# Recognition of a cysteine-centred surface on a Roseburia PTS sugar transporter

A cysteine on a short helix lay at the centre of the binding site on the target, a PTS sugar transporter from Roseburia. Around it were isoleucines, a threonine and a proline, with charged residues at the rim.

Target sequence, possibly a single domain of the protein: MKQIEVLIDAPEKAKKLCHILSGHKGAFDLAKGRYIVDGKSIIGVCTMDLSNPLTLTIHEEDDTVLEEIREFVVKAR

Starting minibinder, 89 residues: SIQPIDLDVSTVFKEAGNNYSLIRKRLRMIVRFIAEAYGMSKKVIKKLASKLEELVQAYKKNYGKKRFRKVIEFSADNFSFRLLLEINQ

Predicted complex (target, then binder):
């Protein structure tokens, strides 16, 4: 399990992130405070406040997904 | 087959309070996102936008209440929508 901060502050970024995550079998959560949505769900993601960084939780770590989403990462640990 | 769309917009309203311009801006963005993702026709988009505006009007009428909940269900083409607005303070 890994948590990283991402910024998807444009419709195209949110759509691309959801598309990438949907291509992987693992579970992904996007969260801000108490609001948590399935990162594969464009319906859920689009209701979040996308103007600020969100916490992406990657439950099954895979170097492939981390490289594919690198453009959205604002800080990594 | 029928495609269900469950849309909880409560956060949009909670974060914006009585800034209705901001509420409508965010709702238009949501409509744009899901319309593109699901290939929705102009007919479906128009109906969805109209139903979301019903939520805005209900919210305005009940602004300030500690608890408020409204659900709107409707169908258009092959989509079955459930729109939820819930405020608990």
């Amino acid at each position: 399990m890994k948590q990283i901060e991402v910024l998807i502050d444009a419709p195209e970024k949110a759509k691309k992130l959801c598309h990438i995550l949907s291509g992987h079998k693992g579970a992904f959560d996007l969260a801000k405070g108490r609001y948590i949505v399935d990162g594969k769900s464009i319906i859920g993601v689009c209701t979040m406040d996308l103007s600020n960084p969100l916490t992406l939780t990657i439950h099954e770590e895979d170097d492939t997904v981390l490289e594919e989403i690198r453009e959205f990462v604002v800080k990594a640990r | 087959s029928i495609q269900p769309i469950d849309l909880d917009v409560s956060t949009v309203f909670k974060e914006a309070g009585n800034n209705y311009s901001l509420i409508r801006k965010r709702l238009r963005m949501i409509v744009r996102f899901i319309a593109e993702a699901y290939g929705m026709s102009k007919k479906v988009i128009k109906k969805l936008a109209s139903k979301l505006e019903e939520l805005v009007q209900a919210y305005k009428k009940n602004y300030g209440k500690k608890r408020f909940r409204k659900v709107i269900e409707f169908s258009a083409d092959n989509f079955s929508f459930r729109l939820l607005l819930e405020i608990n303070q």

Structures and binding changes alike came from computer predictions of each variant's interface, not from measurement. Each step compared one mutation with the reference, the best design up to that point.

At the start, the binder's second helix covered target Cys46 and its neighbours. Its first helix reached target Tyr35, and its first strand lay against target Ile43.

## 1. E36K

Glu36, on the binder's second helix, only grazed target Lys15. Reversing its charge with lysine gave a predicted loss of binding. The variant could not be placed reliably on the target, but repulsion between the two lysines was a plausible cause.

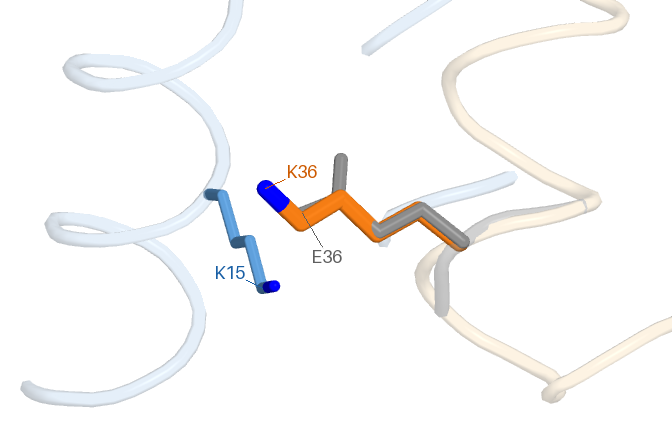
E36K overlaid on the reference pose near target Lys15, with the old side chain in gray, the new one in orange and the target in blue. In every panel, a dashed line is a polar contact in that particular model; a bond that most other predictions lack is treated as absent in the text.

## 2. Y38A

Binder Tyr38 rested against target Ile42 and Ile43 from the second helix. Trimming it to alanine was predicted to destabilize the complex, and no dependable binding mode emerged. A methyl group was probably too small to cover the isoleucines as the ring had done.

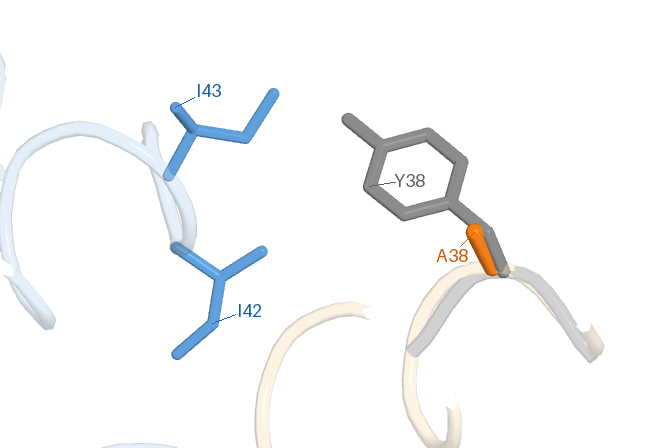
Y38A overlaid on the reference pose, beside target Ile42 and Ile43.

## 3. I30Y

Tyrosine replaced Ile30, which projected from the binder's second helix onto target Cys46 and Thr47. The result was a predicted loss. The new contacts were uncertain, though a long, rigid ring may have been hard to accommodate so near the centre of the site.

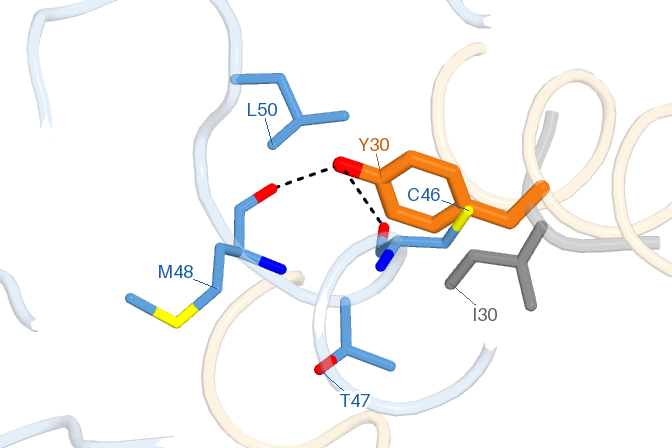
I30Y with target Cys46, Thr47, Met48 and Leu50.

## 4. I34F

One helical turn along, binder Ile34 also leaned on target Cys46. Its mutation to phenylalanine weakened predicted binding and left the binder's position in doubt. Both side chains are hydrophobic, so size or shape was the likelier difficulty.

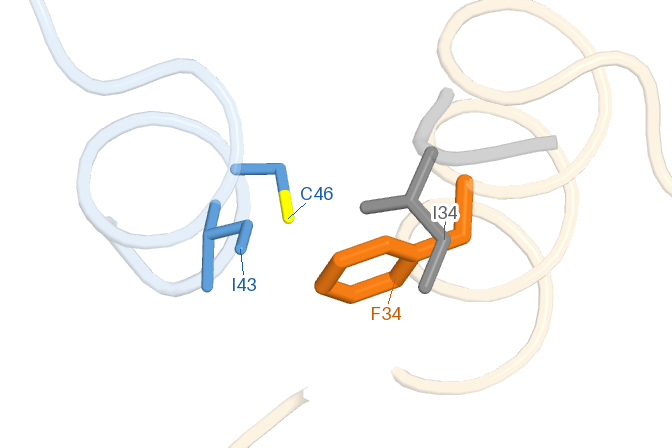
I34F beside target Ile43 and Cys46.

## 5. L7Y

Leu7, on the binder's first strand, made glancing contact with target Ile43 and Thr47. Tyrosine in its place was predicted to destabilize the complex. No reliable arrangement was found, and such faint original contacts explained little. The larger ring may have disturbed the binder's own packing.

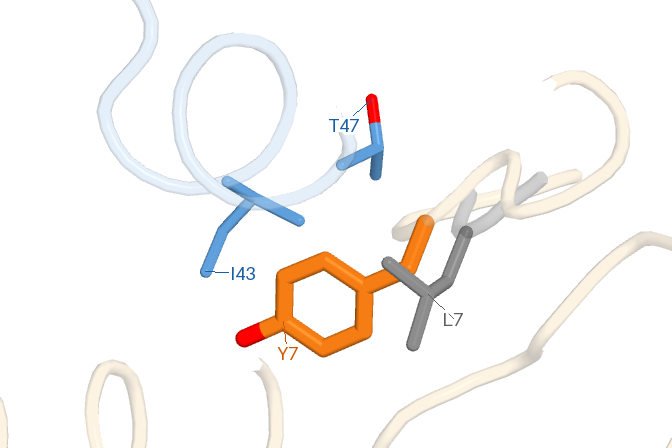
L7Y with target Ile43 and Thr47.

## 6. I2V

Ile2 sat in a binder loop and had no consistent contact with the target. Shortening it to valine left predicted binding essentially unchanged, and the mutation was not kept. Valine likewise found no lasting partner, so the missing carbon presumably mattered little to the interface.

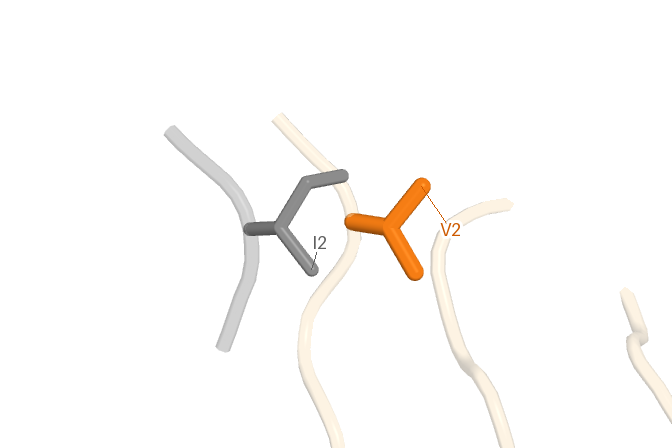
I2V, with no target residue near enough to be drawn.

## 7. I30H

This step returned to binder Ile30, over target Cys46 and Thr47, and substituted histidine. A large predicted loss followed, with no trustworthy placement of the binder. Together with the tyrosine result, this suggested that flat rings with polar groups suited the position poorly. Histidine may have paid an extra price for burying its nitrogens without hydrogen-bond partners.

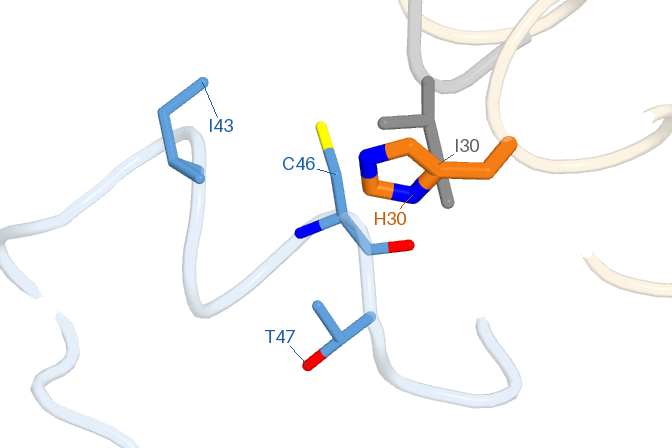
I30H with target Ile43, Cys46 and Thr47.

## 8. M29W

Met29 lay on the binder's second helix without steadily engaging the target. With tryptophan there, predicted binding was about the same, and the reference stood. The indole did reach target Leu50, but added contact at this edge of the site apparently brought no net benefit.

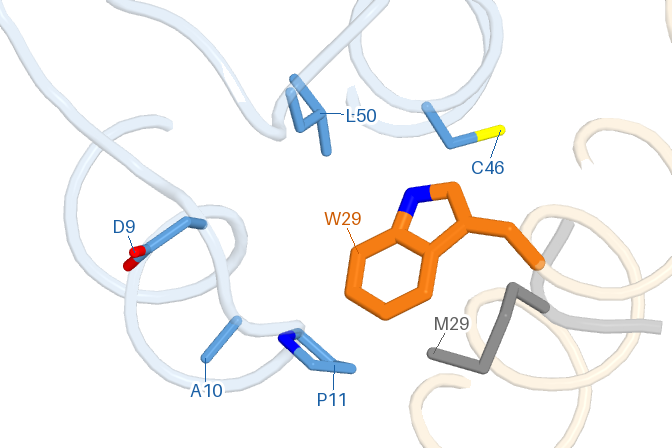
M29W with target Asp9, Ala10, Pro11, Cys46 and Leu50.

## 9. I34E

Binder Ile34, in contact with target Cys46, was next changed to glutamate. The mutation was predicted to destabilize the complex, whose geometry became uncertain. A carboxylate is costly to strip of water against a nonpolar surface. Taken with the phenylalanine result, this pointed to a need for a side chain both hydrophobic and moderate in size.

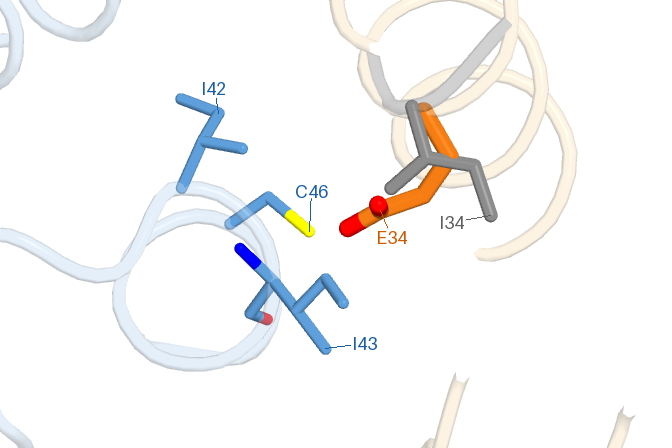
I34E overlaid on the reference pose, near target Ile42, Ile43 and Cys46.

## 10. V12E

Glutamate took the place of Val12, a residue of the binder's first helix that brushed target Thr47. The predicted loss was large, and the variant had no well-defined position on the target. So light a contact could hardly account for this. The new charge may have been partly buried, either within the binder or between the proteins.

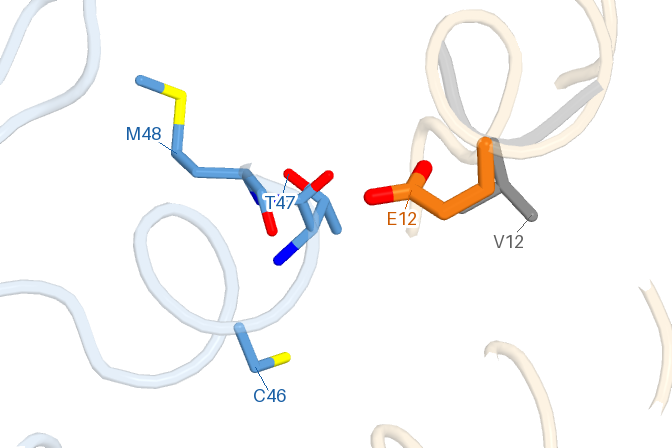
V12E overlaid on the reference pose, with target Cys46, Thr47 and Met48.

## 11. R26V

From the binder's second helix, Arg26 donated a hydrogen bond to the backbone of target Thr47. Exchanging it for valine produced a predicted loss. Although the new interface could not be modelled with confidence, valine has neither the reach nor a side-chain donor for that bond, which probably explained the result.

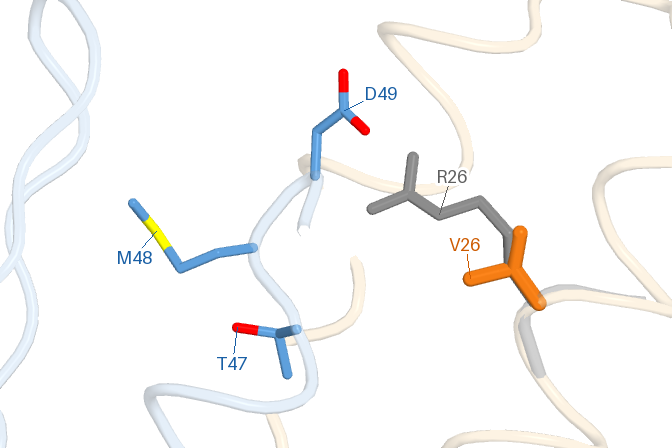
R26V overlaid on the reference pose, near target Thr47, Met48 and Asp49.

## 12. A37K

Ala37, on the binder's second helix, was just within reach of target Ile42. Introducing lysine was predicted to destabilize the complex severely, and no convincing docked structure resulted. Alanine's slight contact may have concealed a tight space, with little room for a long, charged chain beside the isoleucine.

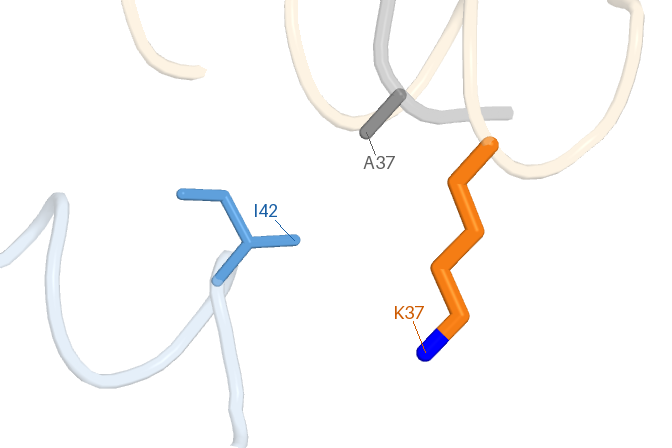
A37K beside target Ile42.

## 13. E15K

Glu15, on the binder's first helix, lay close to the like charge of target Asp49 and was mutated to lysine. The outcome was a predicted loss, with the binder's placement unresolved. The contacts did not explain it, since simple electrostatics would have favored a positive charge near the aspartate.

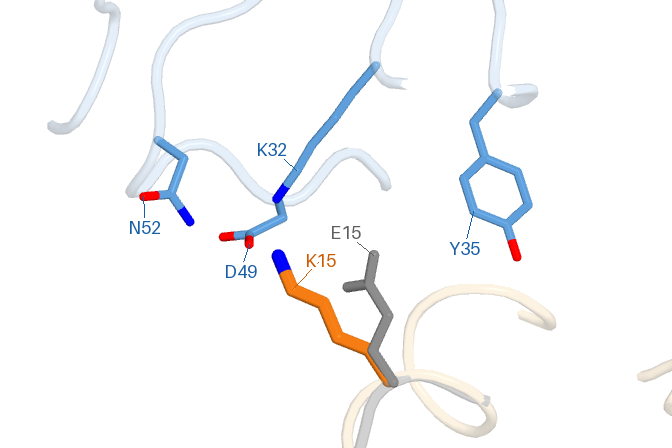
E15K overlaid on the reference pose, with target Lys32, Tyr35, Asp49 and Asn52.

## 14. E36R

Binder Glu36, still in marginal contact with target Lys15, was changed to arginine. Predicted binding fell, and the complex lacked a reliable geometry. Arginine thus behaved as lysine had, supporting the inference that a positive charge was unwelcome opposite target Lys15.

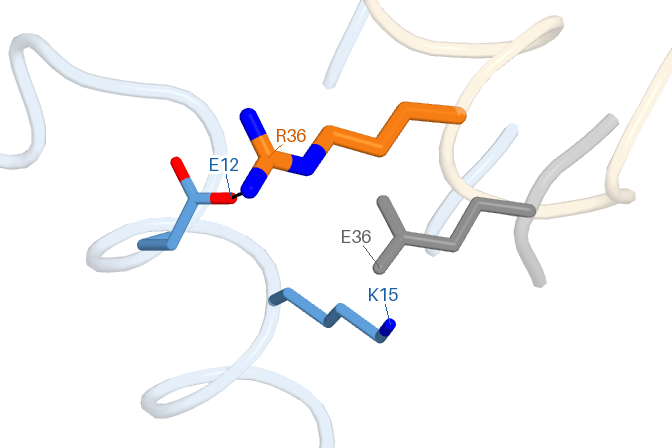
E36R with target Glu12 and Lys15.

## 15. F33I

Phe33, on the binder's second helix, spread across target Pro11, Ala14, Ile42, Cys46 and Leu50. Replacing it with isoleucine gave a large predicted gain, and this variant became the reference.

Ile33 gave up target Leu50 but kept the other partners. Elsewhere, binder Arg32 came to rest on target Pro11, while binder Ile5 parted from target Ile43. These shifts suggested that the smaller, branched side chain let the helix settle into a better fit than the ring had allowed.

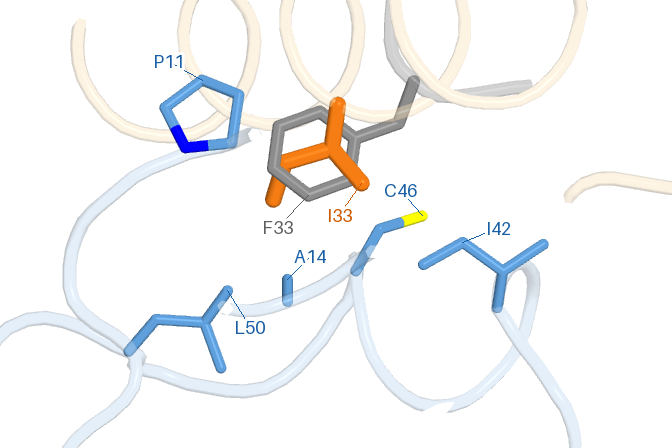
F33I among target Pro11, Ala14, Ile42, Cys46 and Leu50.

## 16. Y38F

With F33I in place, binder Tyr38 still covered target Ile42 and Ile43. Removing its hydroxyl by mutation to phenylalanine was neutral in the prediction, so tyrosine stayed. Phe38 lay against the same isoleucines. Set beside the alanine result, this implied that the ring did the work and the hydroxyl was dispensable.

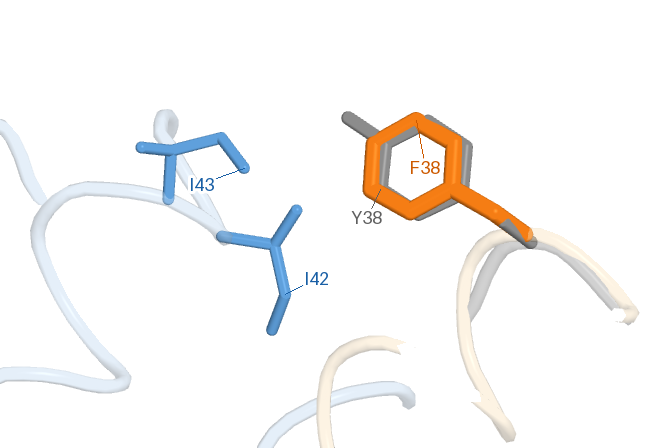
Y38F beside target Ile42 and Ile43.

## 17. E36L

In the reference carrying F33I, binder Glu36 pressed against target Lys15 and formed a salt bridge with it. Mutation to leucine was predicted to stabilize the complex, and the variant became the new reference.

Leu36 made contact with target Pro11, Glu12 and Lys15. An exposed salt bridge often contributes little because water competes for both charges. Leucine probably gained more by covering the proline ring and the hydrocarbon stems of the charged residues, without the repulsion that lysine or arginine would bring.

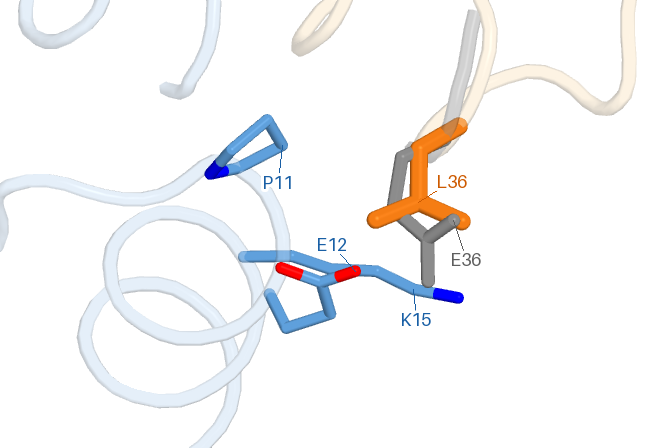
E36L with target Pro11, Glu12 and Lys15.

## The resulting complex

The best design carried F33I and E36L. It showed a large predicted gain over the start, and its interface was modelled with confidence.

Final sequence: SIQPIDLDVSTVFKEAGNNYSLIRKRLRMIVRIIALAYGMSKKVIKKLASKLEELVQAYKKNYGKKRFRKVIEFSADNFSFRLLLEINQ

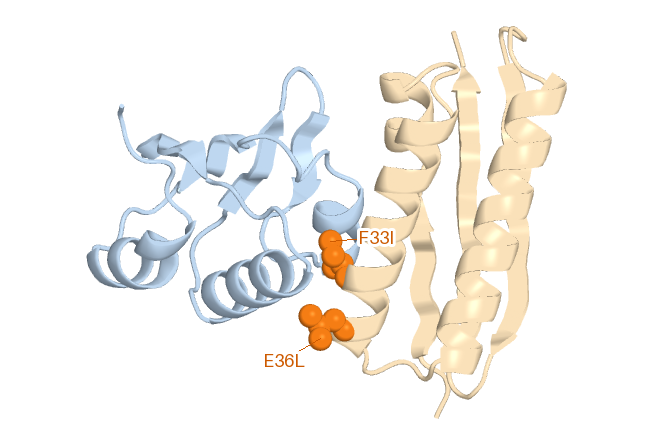
The whole final complex, with the target in pale blue, the binder in pale orange and the side chains changed by F33I and E36L as orange spheres.

## What the target asked of a binder

The predictions favored a helix that laid medium-sized aliphatic side chains around target Cys46. Binder Ile30, Ile33 and Ile34 formed this core, and at each position isoleucine ranked above every ring tried. Leucine at binder position 36 extended the nonpolar face toward target Pro11 and Lys15. Small Ala37 suited the approach to target Ile42, while position 38 accepted either tyrosine or phenylalanine over target Ile42 and Ile43.

At the margin, the predictions favored keeping binder Arg26, which hydrogen-bonded to the backbone of target Thr47 and lay against target Asp49. They also preferred glutamate to lysine at binder position 15, which joined binder Thr11 against target Tyr35 in the final model.

The changes to avoid, by the same predictions, were rings in the core or tyrosine at binder position 7, glutamate at 12 or 34, positive charge at 36 or 37, and truncation of Arg26 or Tyr38. On this surface, a close fit of shape appeared to matter more than side-chain bulk or an exposed pairing of charges.